# Side-chain replacements in an antibody Fv against a plant thioredoxin

This site on a flowering-plant thioredoxin posed a mixed chemical problem. Greasy strand residues lay beside a methionine-bearing loop with accessible backbone, and acidic side chains and a helical tryptophan lay nearby. A binder had to cover the nonpolar surface without stranding the polar groups.

Target sequence: MLVEVRMMGVLVSSPTTLVGQDLSMVVDFTASWCPPCRLIAPFLAELAKKLPQVIFVKVDVDELKQVASDWAIEAMPTFKFLREGKIIDTVVGAKKEELEATIAKHVSTA

Starting Fv: VH: EVQLVESGGGLVQPGGSLRLSCAASGYTFRIYSIHWVRQAPGKGLEWIGGILIFINIPIFSPKFKGRFTISADTSKNTAYLQMNSLRAEDTAVYYCARMRNFSGLDYWGQGTLVTVSS VL: DIQMTQSPSSLSASVGDRVTITCRASSSVDDLYVHWYQQKPGKAPKLLIYSASNLESGVPSRFSGSRSGTDFTLTISSLQPEDFATYYCQQTRNGATFGQGTKVEIK

Structure prediction before any mutation:
């Protein structure tokens, strides 16, 4: 599942699909002006379909500048892996193979 | 029947600490942001900060960053404002309110009074 | 950070009058991010208008909102006795900052 978070909360049309989910999250810090971010976006969309147990969260660094600063996001895309609200891993850059390997590492430890 | 209820206000001495709670009900808590807004006696509304509950990340007005912290407990549908090193100018009614999409702050609690006085 | 400068700070008007309150953004902000609130003494604020021009459910149609450039306007077409209140604009594009408020008094 792929969602976007902004200042006003989650931007999805159907909030009921998110009720009671305690899934692992992959937070994609991205920007619309970022060519590597646009390149990897179709790949992330496909991962979101293949992995219903993983929530892919889009955070646009221009929409949430304070969050990007507080999390020391210096390059885009940056993927932060969250479990129970805590960062458990990071992948910097549009590295498809590394991203898949890191997802498999954390999802398989359920 | 969306409800937000603030609690934990009261009298506190300068330099003290206080934790406010915002108990939410009647809606899907984690997909909203929760914001804290205060109003000193006779003054306007002042945004303190909020929390993006879905990713568990607080956001602050620059004025309050460092002294106040914001958290949420999704198992209790409750957001918290921890206030430290309180000063007389922190005397205000403190509101919590929710926001999602482009709807603004559509539901507010009734507020809780914090008085900082020696 | 976007600041919202609200004018006037107070006004007096008679029942039936058209009342206009203006809020100027310090920089360009999309309509989606500007909202208006009503607050009566001793009560929490109430959302009136979201995204510059959309009436919140249950808000009387005499309230309306519009934009011209960086100026956002709240209008009450025919002021009623229950409209005695303080009105605030707010932007939520970056932070969630409020204007300083406009107190409306009936005379």

Every structure and binding outcome here was computed, and none was measured. Numbering ran sequentially along each chain. Binder residues are marked heavy or light, and the others belong to the target. Each trial altered the incumbent, the best design so far, and only improvements were carried forward.

## Trial 1: glycine in place of light Arg93

Modelling glycine in place of light Arg93 suggested poorer binding than the starting design's. This CDR-L3 arginine had formed a salt bridge with Glu63. Without it no reliable pose emerged, so the charge pair probably helped locate the light chain.

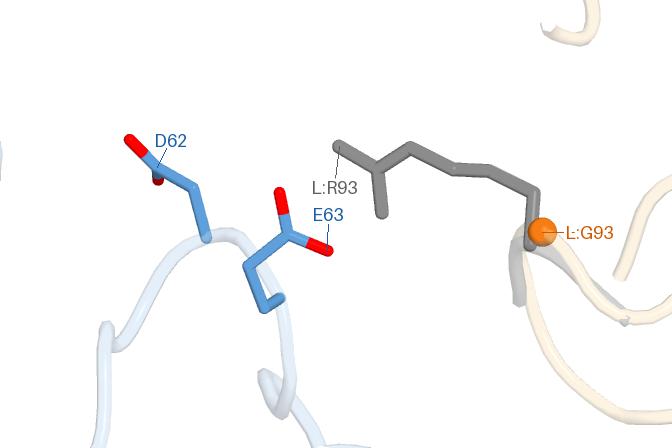
Glycine in place of light Arg93, overlaid on the earlier pose near Asp62 and Glu63, with the old side chain gray, the new residue orange and target residues blue. Each close-up shows one of several predicted models, with close polar atoms joined by dashes; only those that persist from model to model count as bonds in the text.

## Trial 2: glutamine in place of heavy Leu52

With glutamine in place of heavy Leu52, predicted binding was severely compromised. The CDR-H2 leucine had nestled against Val5, Met7 and Leu64. The variant could not be placed with confidence, perhaps because these nonpolar neighbours offered an amide little in return for shedding its water.

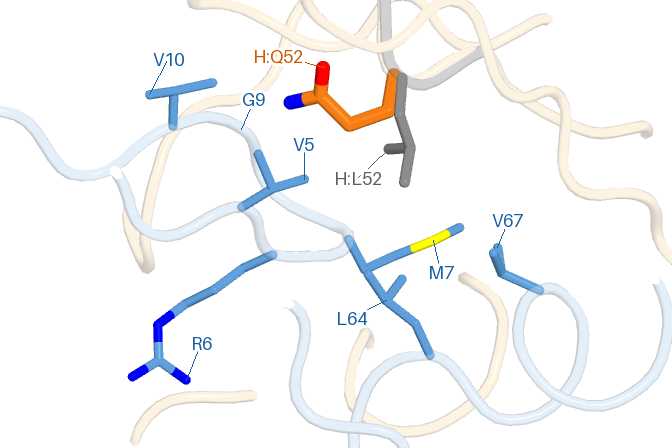
Glutamine in place of heavy Leu52, with target Val5, Met7 and Leu64.

## Trial 3: glycine in place of heavy Arg100

The binder carrying glycine in place of heavy Arg100 far outperformed the incumbent in predicted binding and succeeded it. The CDR-H3 arginine had hydrogen-bonded to the backbones of Met8 and Val12, whereas glycine only grazed Met8. Heavy Asn101 and Phe102 also let go of Met8, and heavy Phe54 of Val57. In exchange, heavy Ser33 packed against Met8 and gained hydrogen bonds to its backbone. A smaller, more flexible CDR-H3 apparently let the target loop settle against CDR-H1.

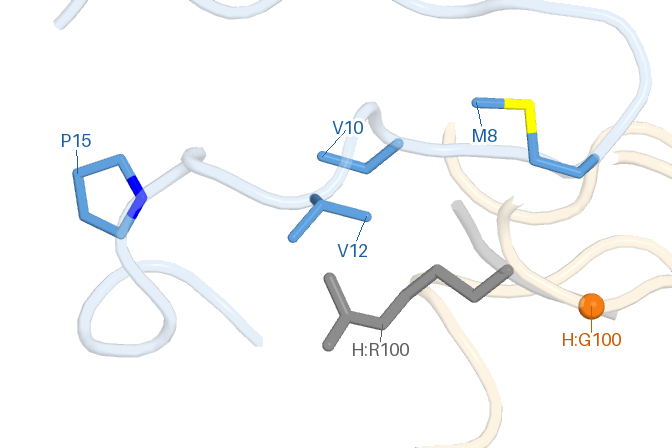
Glycine in place of heavy Arg100, with target Met8, Val10 and Val12.

## Trial 4: proline in place of heavy Leu52

Proline in place of heavy Leu52 was predicted to lower affinity sharply, and no dependable pose was found. Although nonpolar, its ring probably lacked leucine's reach toward Val5, Met7 and Leu64, and may have distorted the backbone.

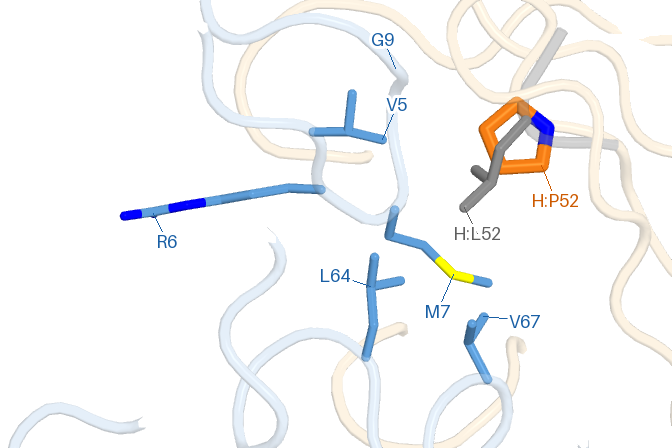
Proline in place of heavy Leu52, overlaid on the earlier pose near target Val5, Met7 and Leu64.

## Trial 5: isoleucine in place of heavy Met99

Isoleucine in place of heavy Met99 was a computed regression from the incumbent. Both side chains lay against Met7 and Met8 from CDR-H3, and the only loss was heavy Phe54's contact with Val3. The contacts explained little, though a flexible, unbranched chain may have fitted better.

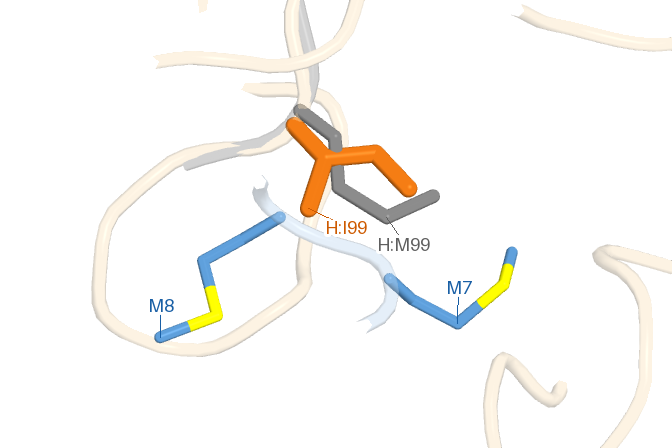
Isoleucine in place of heavy Met99, with target Met7 and Met8.

## Trial 6: glycine in place of heavy Ser33

The binder bearing glycine in place of heavy Ser33 was expected to engage the target far less tightly than the incumbent. The CDR-H1 serine had hydrogen-bonded to the backbones of Met7 and Met8 and rested against Met8. Glycine held no lasting contact, and heavy Ile59 lost Gln66 and Val67. The hydroxyl seemed to anchor the target loop.

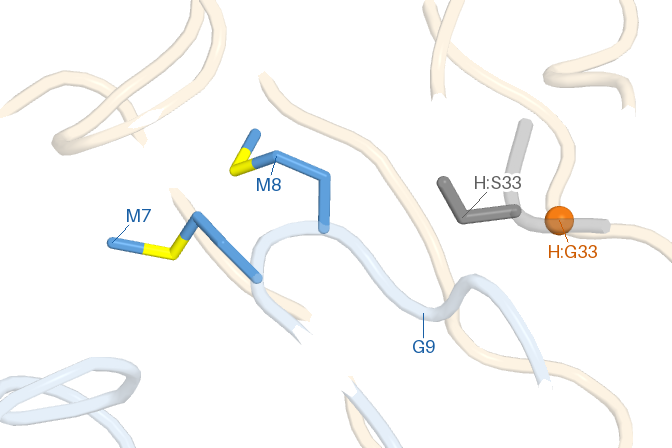
Glycine in place of heavy Ser33, with target Met7, Met8 and Gly9.

## Trial 7: phenylalanine in place of light Tyr33

Modelling phenylalanine in place of light Tyr33 suggested much poorer binding. In the incumbent, this CDR-L1 tyrosine hydrogen-bonded to Glu63. Phenylalanine leaned on Met7 instead, and heavy Ile59 lost Gln66. Since only a hydroxyl had been removed, its bond to the carboxylate probably mattered more than the new packing.

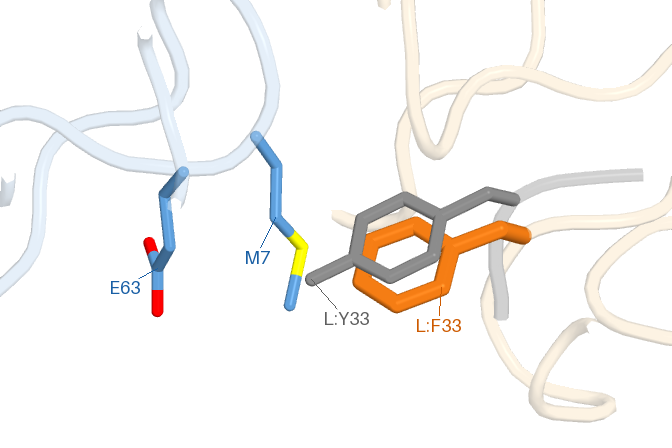
Phenylalanine in place of light Tyr33, with target Met7 and Glu63.

## Trial 8: serine in place of heavy Ile57

With serine in place of heavy Ile57, predicted binding improved, and this variant became the incumbent. The CDR-H2 serine kept isoleucine's contacts with the helical Val67 and Trp71 and added a hydrogen bond to Trp71. Heavy Lys65 gained one to Gln66. These polar gains apparently outweighed the packing lost by heavy Phe54 on Val3, heavy Ile55 on Val57 and heavy Ile59 on Gln66.

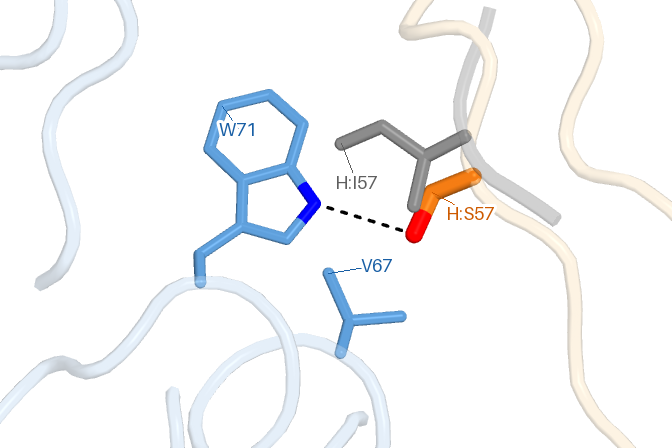
Serine in place of heavy Ile57, with target Val67 and Trp71.

## Trial 9: tryptophan in place of heavy Leu52

The binder carrying tryptophan in place of heavy Leu52 fell far short of the incumbent in predicted binding. Its pose was uncertain. The indole was probably too large for the space leucine filled among Val5, Met7 and Leu64, so hydrophobicity alone seemed insufficient.

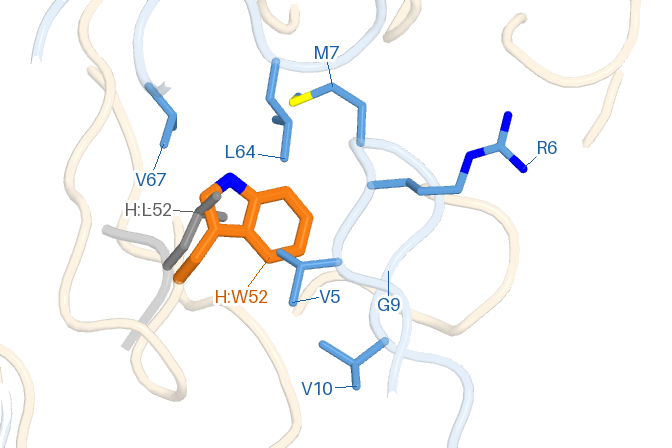
Tryptophan in place of heavy Leu52, with target Val5, Met7 and Leu64.

## Trial 10: arginine in place of heavy Ser57

Arginine in place of heavy Ser57 was predicted to be strongly affinity-lowering. No trustworthy pose replaced serine's fit against Val67 and Trp71. Despite the nearby Asp70, a long cation seemed ill-suited to a spot that had accepted the shorter, neutral isoleucine and serine.

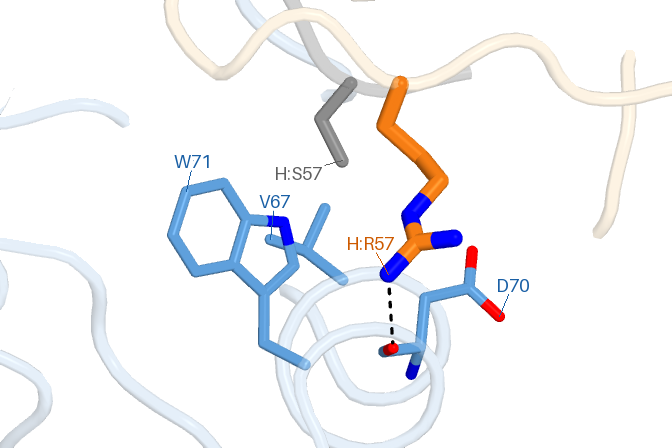
Arginine in place of heavy Ser57, with target Val67, Asp70 and Trp71.

## Trial 11: tyrosine in place of heavy Arg30

Tyrosine in place of heavy Arg30 was a step back in computed binding. The CDR-H1 arginine had only brushed Leu18, Val19, Gln21 and Met25. Tyrosine packed against Leu18 and hydrogen-bonded to its backbone, but heavy Ile31 lost its packing on Val10. A gain at the rim may have cost a more useful contact next door.

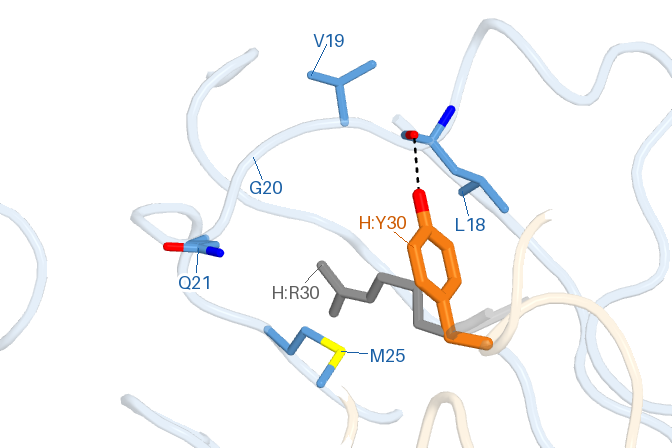
Tyrosine in place of heavy Arg30, with target Leu18, Val19, Gln21 and Met25.

## Trial 12: arginine in place of heavy Gly100

The binder bearing arginine in place of heavy Gly100 was expected to hold the target less tightly than the incumbent. Arginine recovered its backbone hydrogen bond with Met8, while heavy Ser33 lost its packing and hydrogen bonds to that residue. This reversal of trial 3 supported the idea that the two positions competed for Met8, and glycine stayed.

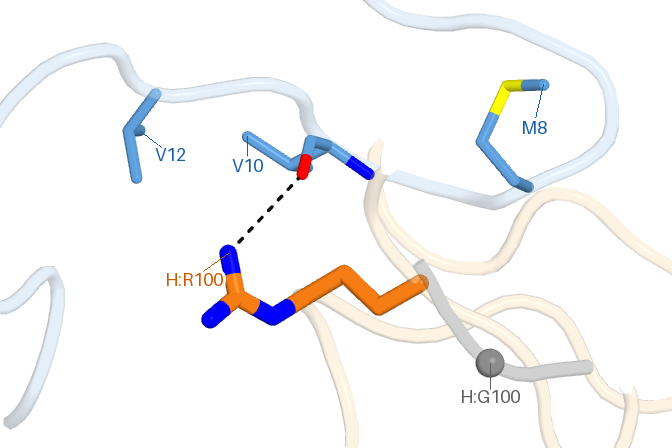
Arginine in place of heavy Gly100, with target Met8, Val10 and Val12.

## Trial 13: arginine in place of heavy Ser33

Modelling arginine in place of heavy Ser33 pointed to far weaker binding and gave no settled pose. Arginine could donate hydrogen bonds, but was probably too long for serine's close approach to the Met7 and Met8 backbone.

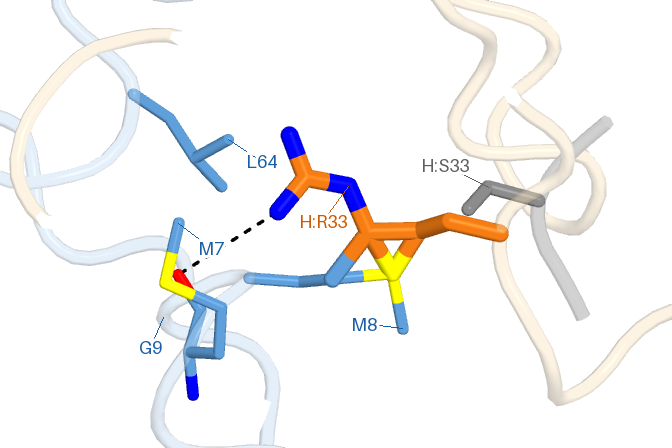
Arginine in place of heavy Ser33, with target Met7, Met8 and Gly9.

## Trial 14: serine in place of heavy Phe54

With serine in place of heavy Phe54, predicted binding suffered badly. The CDR-H2 ring had spanned Val10, Leu18, Met25, Ile55 and Val57, whereas serine scarcely reached Val5, Val10 and Met25. Heavy Arg30 gained packing on Leu18, but heavy Ile31 lost it on Val10. The hydrophobic pocket was presumably left largely empty.

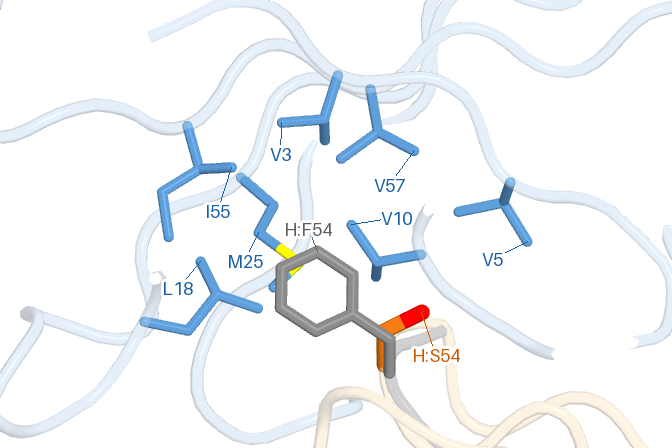
Serine in place of heavy Phe54, with target Val10, Leu18, Met25, Ile55 and Val57.

## Trial 15: glutamate in place of heavy Leu52

The binder carrying glutamate in place of heavy Leu52 trailed the incumbent widely in modelled binding and could not be positioned reliably. Burying a carboxylate among Val5, Met7 and Leu64 would likely have been costly. Together, the replacements here implied a need for both leucine's shape and its nonpolar character.

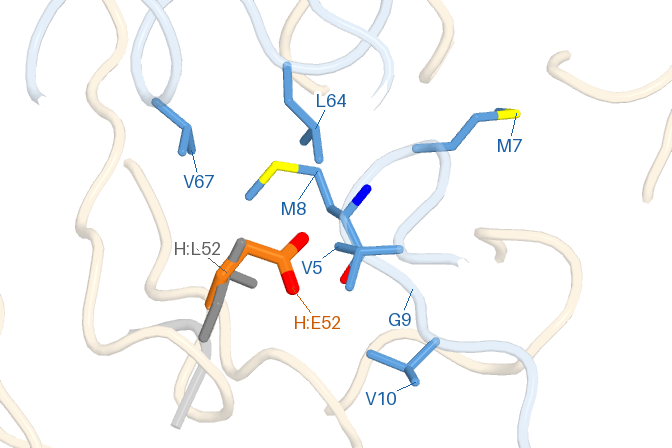
Glutamate in place of heavy Leu52, with target Val5, Met7 and Leu64.

## Trial 16: glutamate in place of heavy Ser33

Glutamate in place of heavy Ser33 was predicted to cut affinity steeply. The pose shifted, and glutamate merely skimmed Val5, leaving Met7 and Met8. Heavy Ile31 lost its backbone bond to Val10, heavy Leu52 lost Met7 and heavy Ile55 lost Val5. Fresh contacts from heavy Ile59 and light Tyr33 did not compensate. A larger side chain unable to donate hydrogen bonds probably could not replace the hydroxyl.

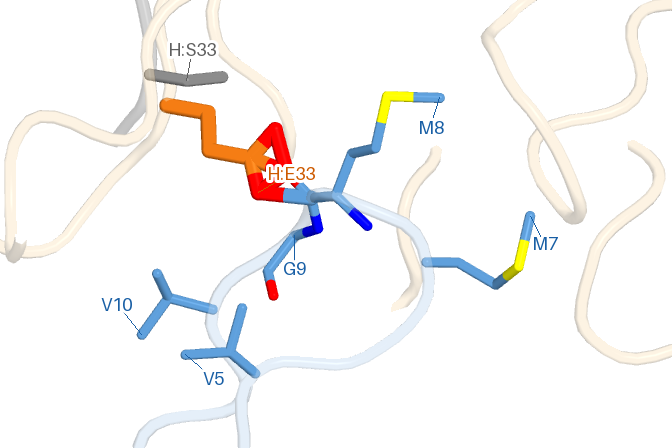
Glutamate in place of heavy Ser33, with target Val5, Met7 and Met8.

## Trial 17: tryptophan in place of light Thr92

Tryptophan in place of light Thr92 marked a large computed regression. The CDR-L3 threonine had glancing contact with Met7, and tryptophan did no better with Met8 and Glu63. Heavy Ile59 traded Val67 for Gln66, heavy Leu52 lost Val5, and heavy Lys65 lost its bond to Gln66. The added bulk may have unseated the heavy chain.

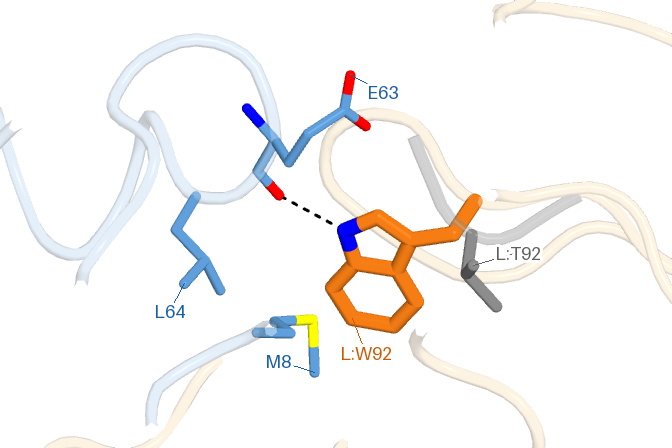
Tryptophan in place of light Thr92, with the old binder overlaid on the new pose near target Met8, Glu63 and Leu64.

## Trial 18: phenylalanine in place of heavy Ile59

The binder bearing phenylalanine in place of heavy Ile59 was expected to bind much less tightly than the incumbent. The ring met Met7 and Gln66 but gave up the CDR-H2 isoleucine's contact with Val67. A compact aliphatic group seemed to suit this helix face better.

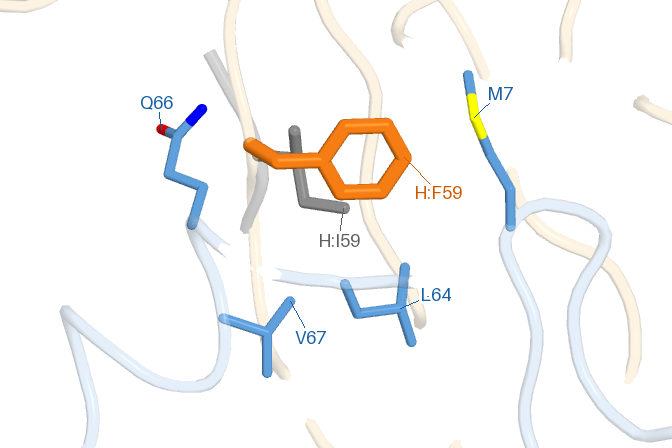
Phenylalanine in place of heavy Ile59, with target Met7, Gln66 and Val67.

## The resulting design

The overall best design carried glycine in place of heavy Arg100 and serine in place of heavy Ile57. It had a confidently modelled interface and far better predicted binding than the start.

Final Fv: VH: EVQLVESGGGLVQPGGSLRLSCAASGYTFRIYSIHWVRQAPGKGLEWIGGILIFINSPIFSPKFKGRFTISADTSKNTAYLQMNSLRAEDTAVYYCARMGNFSGLDYWGQGTLVTVSS VL: DIQMTQSPSSLSASVGDRVTITCRASSSVDDLYVHWYQQKPGKAPKLLIYSASNLESGVPSRFSGSRSGTDFTLTISSLQPEDFATYYCQQTRNGATFGQGTKVEIK

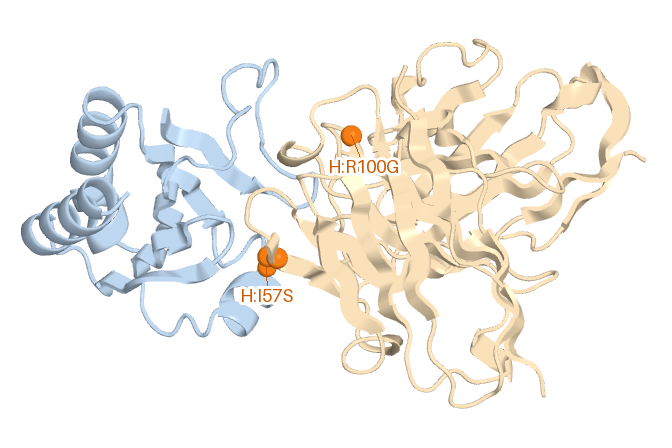
The final complex, with the target pale blue, the binder pale orange and the changed side chains as orange spheres.

## What this target wanted

The predictions favored a fitted hydrophobic core: leucine at heavy 52 against Val5, Met7 and Leu64, an aromatic ring at heavy 54 in the neighbouring pocket, isoleucine at heavy 59 on Val67, and methionine at heavy 99 on Met7 and Met8. They favored small hydroxyl side chains at heavy 33, for the loop backbone, and heavy 57, for Trp71, with glycine at heavy 100 apparently making room. Glu63 was best served by both light Tyr33 and light Arg93. The backbone bond from heavy Ile31 to Val10 and the salt bridge from heavy Lys65 to Asp70 were present in both the starting and final designs but were not tested directly.

The predictions disfavored polarity or altered shape at heavy 52, shrinking heavy 54, removing the hydroxyl at heavy 33 or light 33, long charged side chains at heavy 33, 57 or 100, and new aromatic bulk at heavy 30, heavy 59 or light 92.